The target is a bacterial glutaredoxin domain-containing protein.

Target sequence: MQIMELYFYEDCEYSQIVIHTISKLKILDKITFKDIRLNPDYAKELEDLTGNITVPCLLKEEGFIKEAKEIRKYLVSNFL

Starting nanobody, numbered sequentially along the chain: EVQLVESGGGLVQPGRSLTLSCAASGFLFSVFAMGWYRQAPGKQRELVAAIGTGGTEYADSVKGRFTISRDNAKNSIYLQMNSLRPEDTALYYCALITDFARVRDVDDLAYWGQGTQVTVSS

Modelled complex:
Amino acid sequence: MQIMELYFYEDCEYSQIVIHTISKLKILDKITFKDIRLNPDYAKELEDLTGNITVPCLLKEEGFIKEAKEIRKYLVSNFL
Amino acid sequence: EVQLVESGGGLVQPGRSLTLSCAASGFLFSVFAMGWYRQAPGKQRELVAAIGTGGTEYADSVKGRFTISRDNAKNSIYLQMNSLRPEDTALYYCALITDFARVRDVDDLAYWGQGTQVTVSS
Repeated sequence: MQIMELYFYEDCEYSQIVIHTISKLKILDKITFKDIRLNPDYAKELEDLTGNITVPCLLKEEGFIKEAKEIRKYLVSNFL
Repeated sequence: EVQLVESGGGLVQPGRSLTLSCAASGFLFSVFAMGWYRQAPGKQRELVAAIGTGGTEYADSVKGRFTISRDNAKNSIYLQMNSLRPEDTALYYCALITDFARVRDVDDLAYWGQGTQVTVSS
């Protein structure tokens, strides 16, 4: 697995579910965290890549995943 | 690789002061909160102090005596411990906090340092 990017904002409940999973899997160093509220350029990137600014969004080589449950499922399947 | 390295512990007399340091690496330091936790013999690990982007949190037993601070340029947090008491004796741990609302939920935290011993004794 290559470095993955997580688009999020800090107080987003669904983003925190994903971030918690990343922490428990001990893969925090494999993720680039892009807070779309602290850096508007990240929101622009996310919109350009995916068509909206909905977070959480996990970006990987094969594409992106937007649903917190699906992101968790992917991460558990690949890093547990 | 996430690393958290504590330093500054030691043996001190009651009423004296110590400063603990925690150097962090392997993650974007400014994105996450950090905290100090402690574990005395026979007790569960408990929050001492935490610092996030929106503020600080302290255990009631240390308010007014301990101060947490953060230096983003050095990727470090500090704990200034004043007016130390024998009951402050514990192994002190630095921890990464991904959800500041859950700082007291010790089992939710996954990244810990190895700890630095503080012993307050005559």

All structures and effects on binding described here were predicted computationally, not measured.

## Variant 1: L96D and Y111N

In the binder's CDR3, Leu96 rested on target Leu28, while Tyr111 lay against target Ser23, Lys26 and Leu28 and hydrogen-bonded to the Leu28 backbone. The predicted effect of replacing both was strongly negative, and the nanobody could no longer be placed reliably. Small polar side chains probably covered this hydrophobic spot poorly.

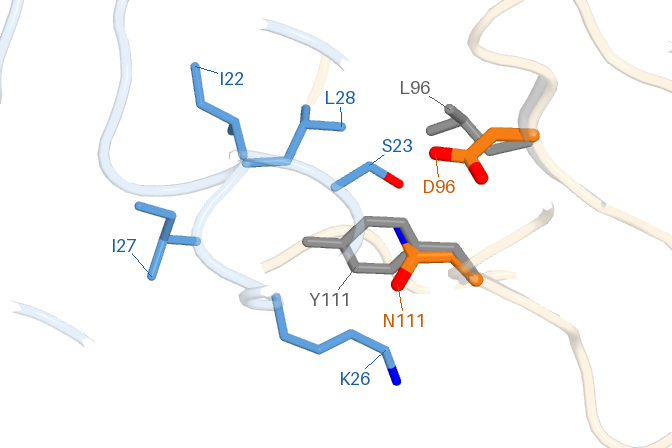
L96D and Y111N laid onto the parent's pose near target Ser23, Lys26 and Leu28, with old side chains gray, new ones orange and target residues blue. These views use one predicted model apiece and draw its polar contacts as dashes; some don't hold up in repeat predictions, and the text doesn't count them.

## Variant 2: F32L and I97V

Phe32 in CDR1 contacted target Leu28 and Phe33, whereas Ile97 in CDR3 had no consistent partner. Together the substitutions had a negative predicted effect, leaving the binding orientation uncertain. Losing the aromatic ring is a plausible cause, although Val97 may also have altered the loop.

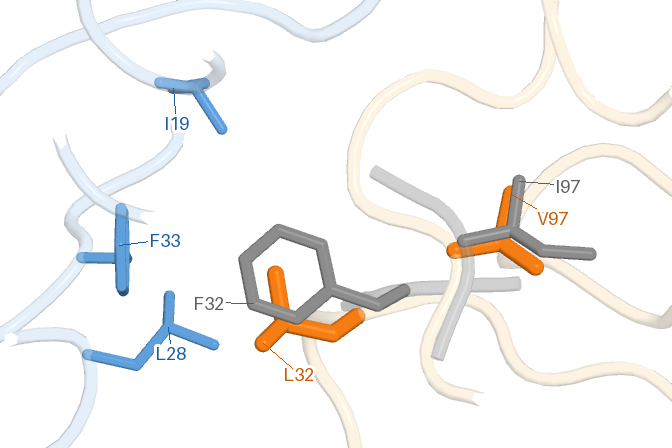
F32L and I97V near target Ile19, Leu28 and Phe33.

## Variant 3: L28T and G54R

The binder's own Leu28, in CDR1, only grazed target Phe33, and Gly54 in CDR2 made no lasting contact. The predicted effect was strongly positive, and this variant became the parent sequence. Thr28 settled against target Phe33 and hydrogen-bonded to its backbone, while Arg54 formed a salt bridge with target Asp11. A hydroxyl suits an exposed strand backbone and a positive charge suits an acidic loop, so either could have contributed.

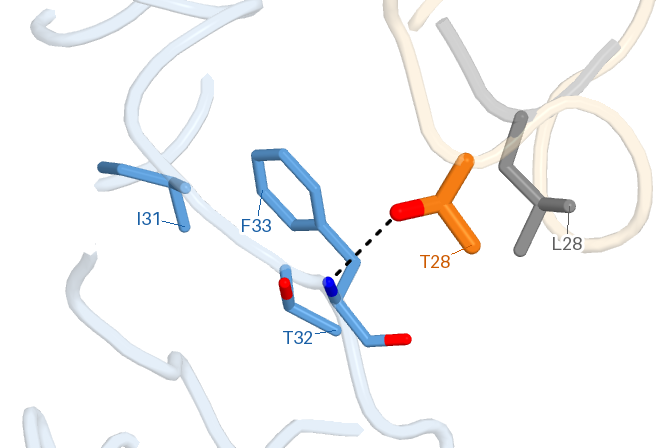
L28T beside target Ile31, Thr32 and Phe33.

## Variant 4: A110D

Ala110 in CDR3 touched target Lys26 and made a backbone hydrogen bond with it. Aspartate had a positive predicted effect and was carried forward. It kept the backbone bond and lay against target Ser23 and Lys24, adding a hydrogen bond to the serine and a salt bridge to the lysine. The carboxylate appeared to complement this polar, basic stretch of helix.

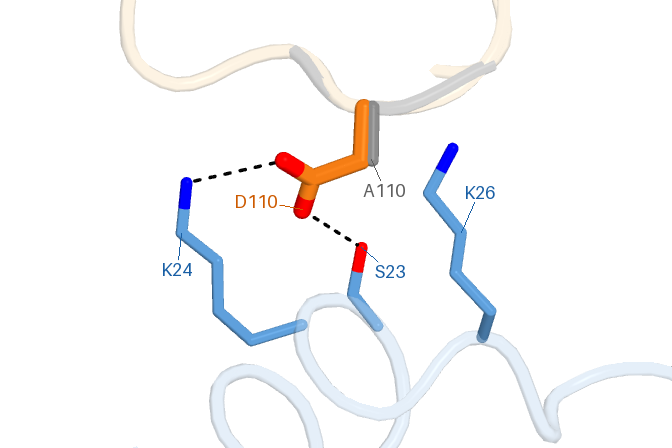
A110D beside target Ser23, Lys24 and Lys26.

## Variant 5: R54T and T98H

Binder Arg54 paired with target Asp11, and Thr98 in CDR3 sat on target Ile19 with a backbone hydrogen bond to Gln16. Here the predicted effect was negative. His98 preserved both contacts, and binder Asp108 gained a hydrogen bond to target His20, but Thr54 found no stable partner. The lost salt bridge is the simplest explanation, though histidine's bulk may also have mattered.

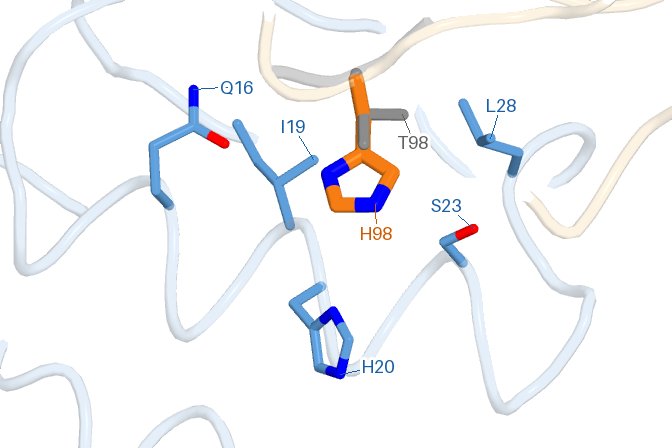
T98H among target Gln16, Ile19, His20 and Ser23.

## Variant 6: T98S and D108E

Within CDR3, Thr98 engaged target Gln16 and Ile19, while Asp108 merely brushed target Lys24. The pair produced a large negative predicted effect. Ser98 lost the backbone bond and most of the packing, and Glu108 only skimmed target His20 and Lys24. Threonine's methyl group may have helped seat the loop on Ile19, but its removal was not tested alone.

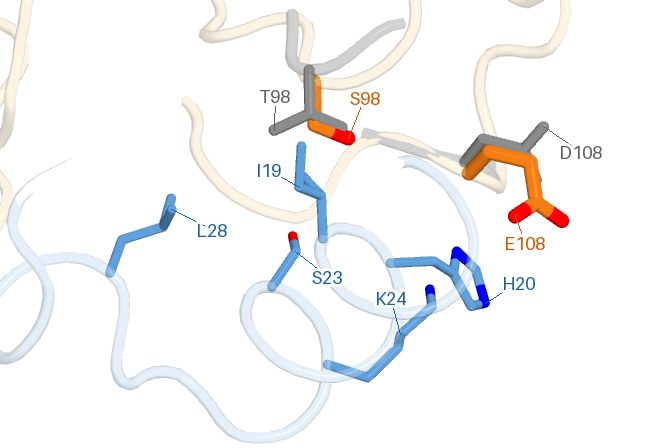
T98S and D108E near target Ile19, His20 and Lys24.

## Variant 7: F27I

Phe27 in CDR1 made light contact with target Leu28. With isoleucine, the predicted effect was negative. The light contact persisted, but binder Leu96 lost its packing against the same leucine, suggesting that the ring helped organize the surrounding hydrophobic cluster.

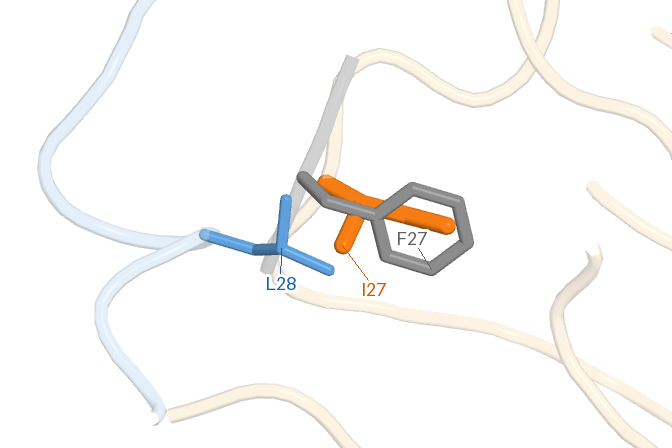
F27I beside target Leu28.

## Variant 8: T28N and V31I

In CDR1, Thr28 held target Phe33 through packing and a hydrogen bond, and Val31 leaned on target Phe8. The predicted effect proved strongly negative. Asn28 scarcely reached Phe33 and lost the bond, while Ile31 contacted Phe33 instead of Phe8. One or both replacements may have shifted the loop along the target's strands.

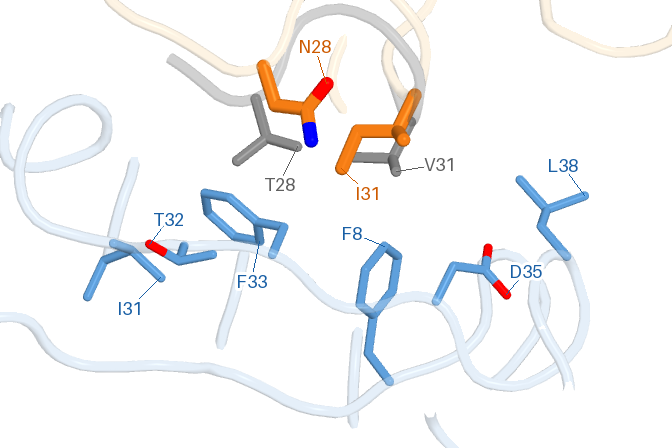
T28N and V31I near target Phe8, Thr32 and Phe33.

## Variant 9: T28F and T53V

Binder Thr28 bonded to the target's Phe33 backbone, while Thr53 in CDR2 hydrogen-bonded to target Glu10 and touched Leu38. Removing both hydroxyls had a strongly negative predicted effect. Binder Phe28 lay on target Thr32 and Val53 stayed on Leu38, but both hydrogen bonds disappeared. Nonpolar contact apparently could not replace them.

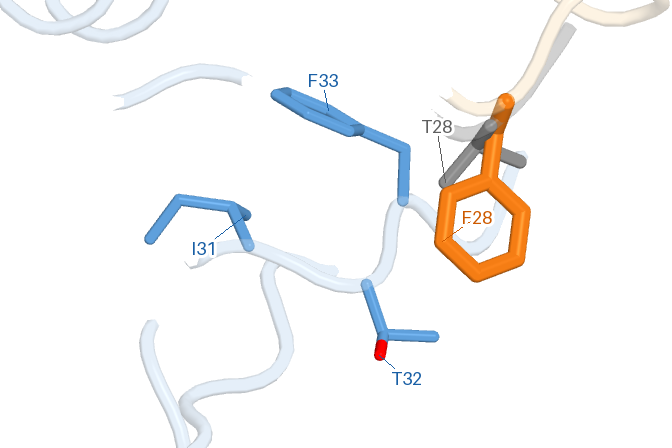
T28F beside target Ile31, Thr32 and Phe33.

## Variant 10: L96E

Binder Leu96 sat against target Leu28, and the predicted effect of glutamate there was negative. Glu96 still reached the leucine, but neighboring contacts rearranged. Among the changes, binder Arg54 gained a salt bridge to target Glu10, while Thr98 lost its bond to target Gln16 and Asp99 its packing there. Placing a charge against a hydrophobic side chain probably cost more than the new contacts returned.

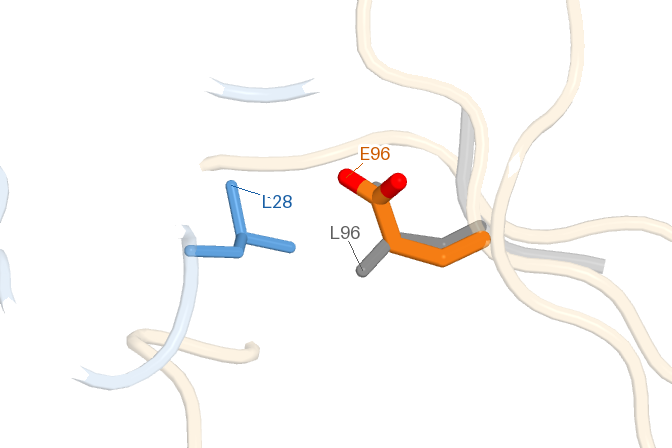
L96E beside target Leu28.

## Variant 11: L96I and A101R

In CDR3, Leu96 contacted target Leu28, whereas Ala101 had no regular partner. The predicted effect was positive, and both substitutions entered the parent sequence. Ile96 remained on Leu28, and Arg101 lightly touched target Asp11 and Gln16. Binder Asp110 added packing against target Lys26, and Tyr111 exchanged its contact with target Ser23 for a hydrogen bond to the Ile27 backbone. Better seating of CDR3, attraction to Asp11, or both could explain the gain.

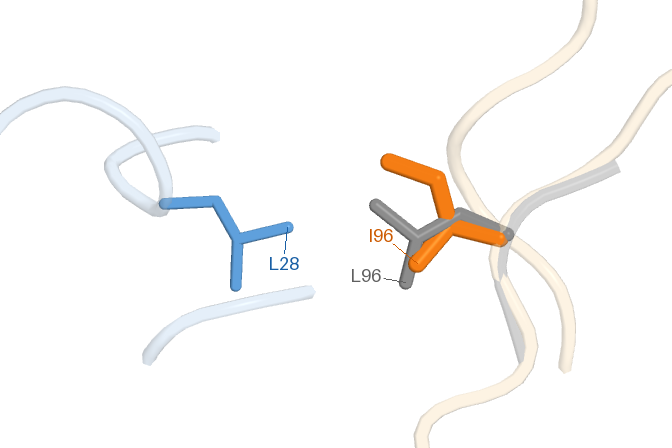
L96I beside target Leu28.

## Variant 12: G26K

Gly26 in CDR1 lay just within reach of target Leu28 and Asp29. Lysine gave a negative predicted effect. It only grazed Asp29, forming no salt bridge. Binder Thr28 lost its hold on target Phe33, and binder Phe32 left target Leu28 for Phe8 and Ile19. Glycine may have allowed a CDR1 conformation that lysine disfavored.

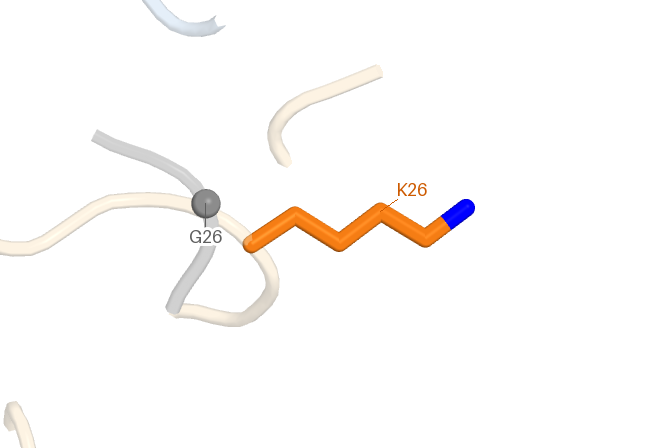
G26K, with no target residue close enough to be drawn.

## Variant 13: T28N and R101N

Binder Thr28 was bonded to target Phe33, and Arg101 made glancing contact with target Asp11 and Gln16. For the two asparagines, the predicted effect was negative. Asn28 retained both packing and hydrogen bond this time, while Asn101 had no steady partner. That hints at a benefit from arginine's charge, without excluding a cost at position 28.

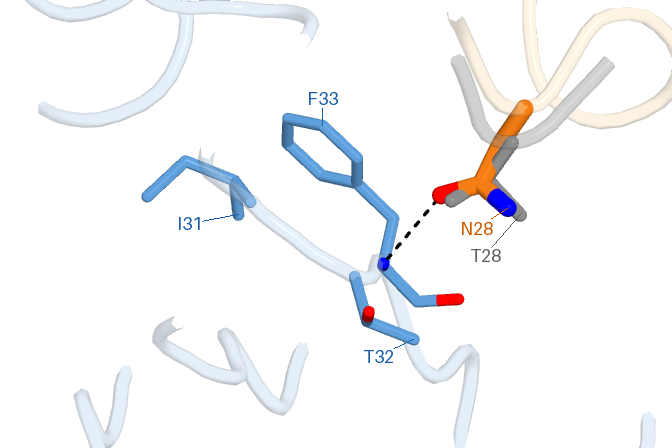
T28N beside target Ile31, Thr32 and Phe33.

## Variant 14: G26P and T98R

Binder Gly26 bordered target Leu28 and Asp29, and Thr98 met target Gln16 and Ile19. A large negative effect was predicted. Arg98 kept those contacts and added packing and a hydrogen bond with target His20. However, binder Thr28 and Thr53 lost their bonds to target Phe33 and Glu10. Proline may have distorted CDR1, or arginine's bulk may have tilted the nanobody.

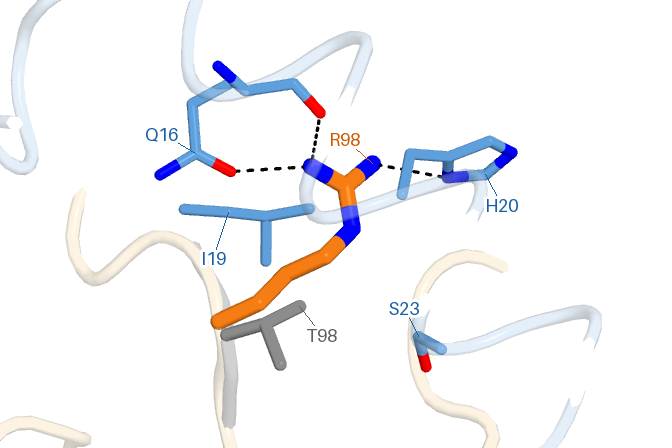
T98R among target Gln16, Ile19, His20 and Ser23.

## Variant 15: D108N and D110A

In CDR3, Asp108 hardly reached target Lys24, whereas Asp110 formed a salt bridge with it and a hydrogen bond with Ser23. Neutralizing both had a negative predicted effect. Asn108 gained a hydrogen bond to target His20, but Ala110 lost both carboxylate interactions while staying against Ser23 and Lys26. Given variant 4, that loss was the likely cause.

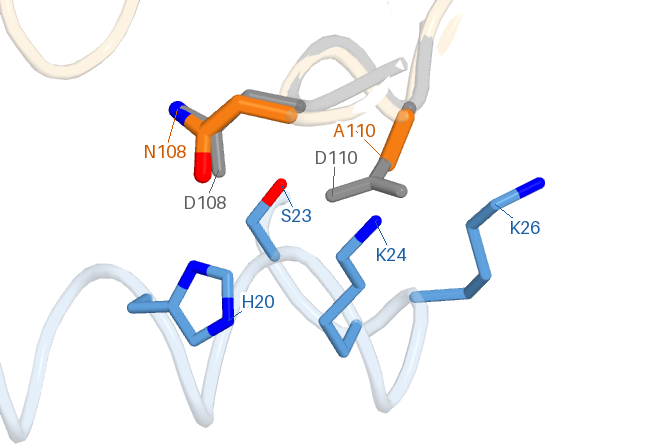
D108N and D110A near target His20, Ser23, Lys24 and Lys26.

## Variant 16: F27I

With Ile96 now in the parent sequence, binder Phe27 rested against target Leu28. The predicted effect of isoleucine was again negative. Ile27 packed against the same residue, so the contacts did not explain the difference.

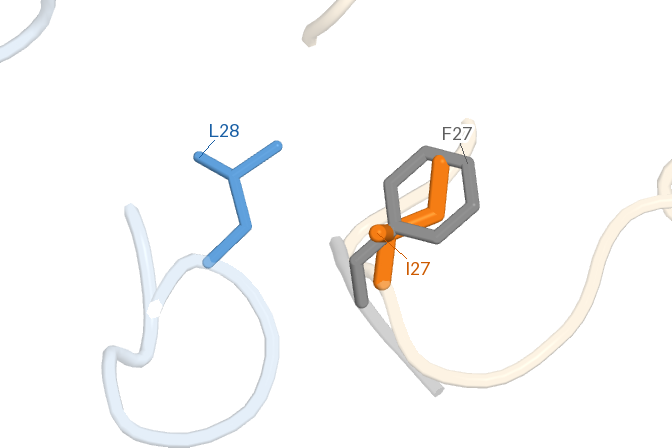
F27I next to target Leu28.

## Variant 17: F27L

Leucine replaced binder Phe27 at the same contact with target Leu28. This too had a negative predicted effect. Leu27 kept the contact and binder Thr98 gained one with that leucine, but Ile96 came away from it, and binder Thr28 released target Phe33. The ring's shape probably supported the interface in a way neither aliphatic replacement reproduced.

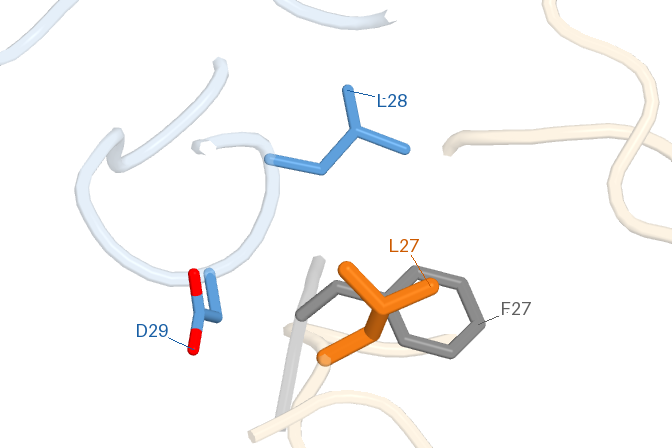
F27L near target Leu28 and Asp29.

## What the predictions favor

The best design was variant 11, carrying L28T, G54R, L96I, A101R and A110D. Its predicted binding was far better than that of the starting nanobody, and its interface was modelled with confidence.

Final sequence: EVQLVESGGGLVQPGRSLTLSCAASGFTFSVFAMGWYRQAPGKQRELVAAIGTRGTEYADSVKGRFTISRDNAKNSIYLQMNSLRPEDTALYYCAIITDFRRVRDVDDLDYWGQGTQVTVSS

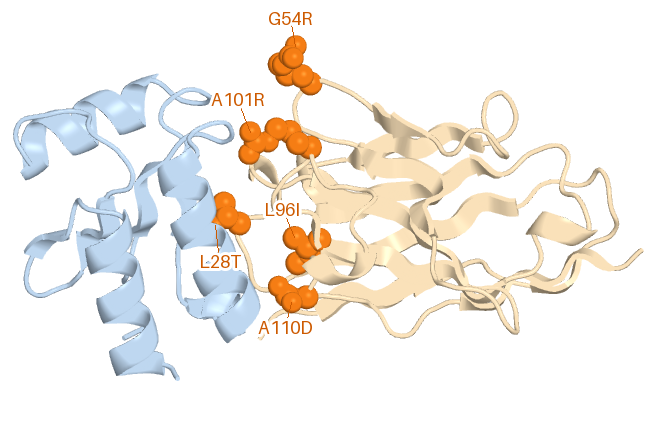
The final complex, with the target pale blue, the binder pale orange and side chains that differ from the start as orange spheres.

The predictions favor a hydrophobic cluster around target Leu28, built from aromatic binder residues at 27, 32 and 111 and an aliphatic one at 96. Around it, they favor compact threonines: Thr28 at the target's Phe33 backbone, Thr53 at Glu10, and Thr98 at Gln16 and Ile19. Aspartate at binder position 110, facing target Ser23 and Lys24, was the only gain isolated by a single substitution. Arginines at 54 and 101 may help near target Asp11, although each arrived with another substitution and neither made a firm contact in the final model.

The predictions argue against an acidic residue at binder position 96, an aliphatic replacement for Phe27, and giving up Gly26. They also caution against judging a substitution by its own contacts, since several variants kept or added an interaction locally while losing others across the interface.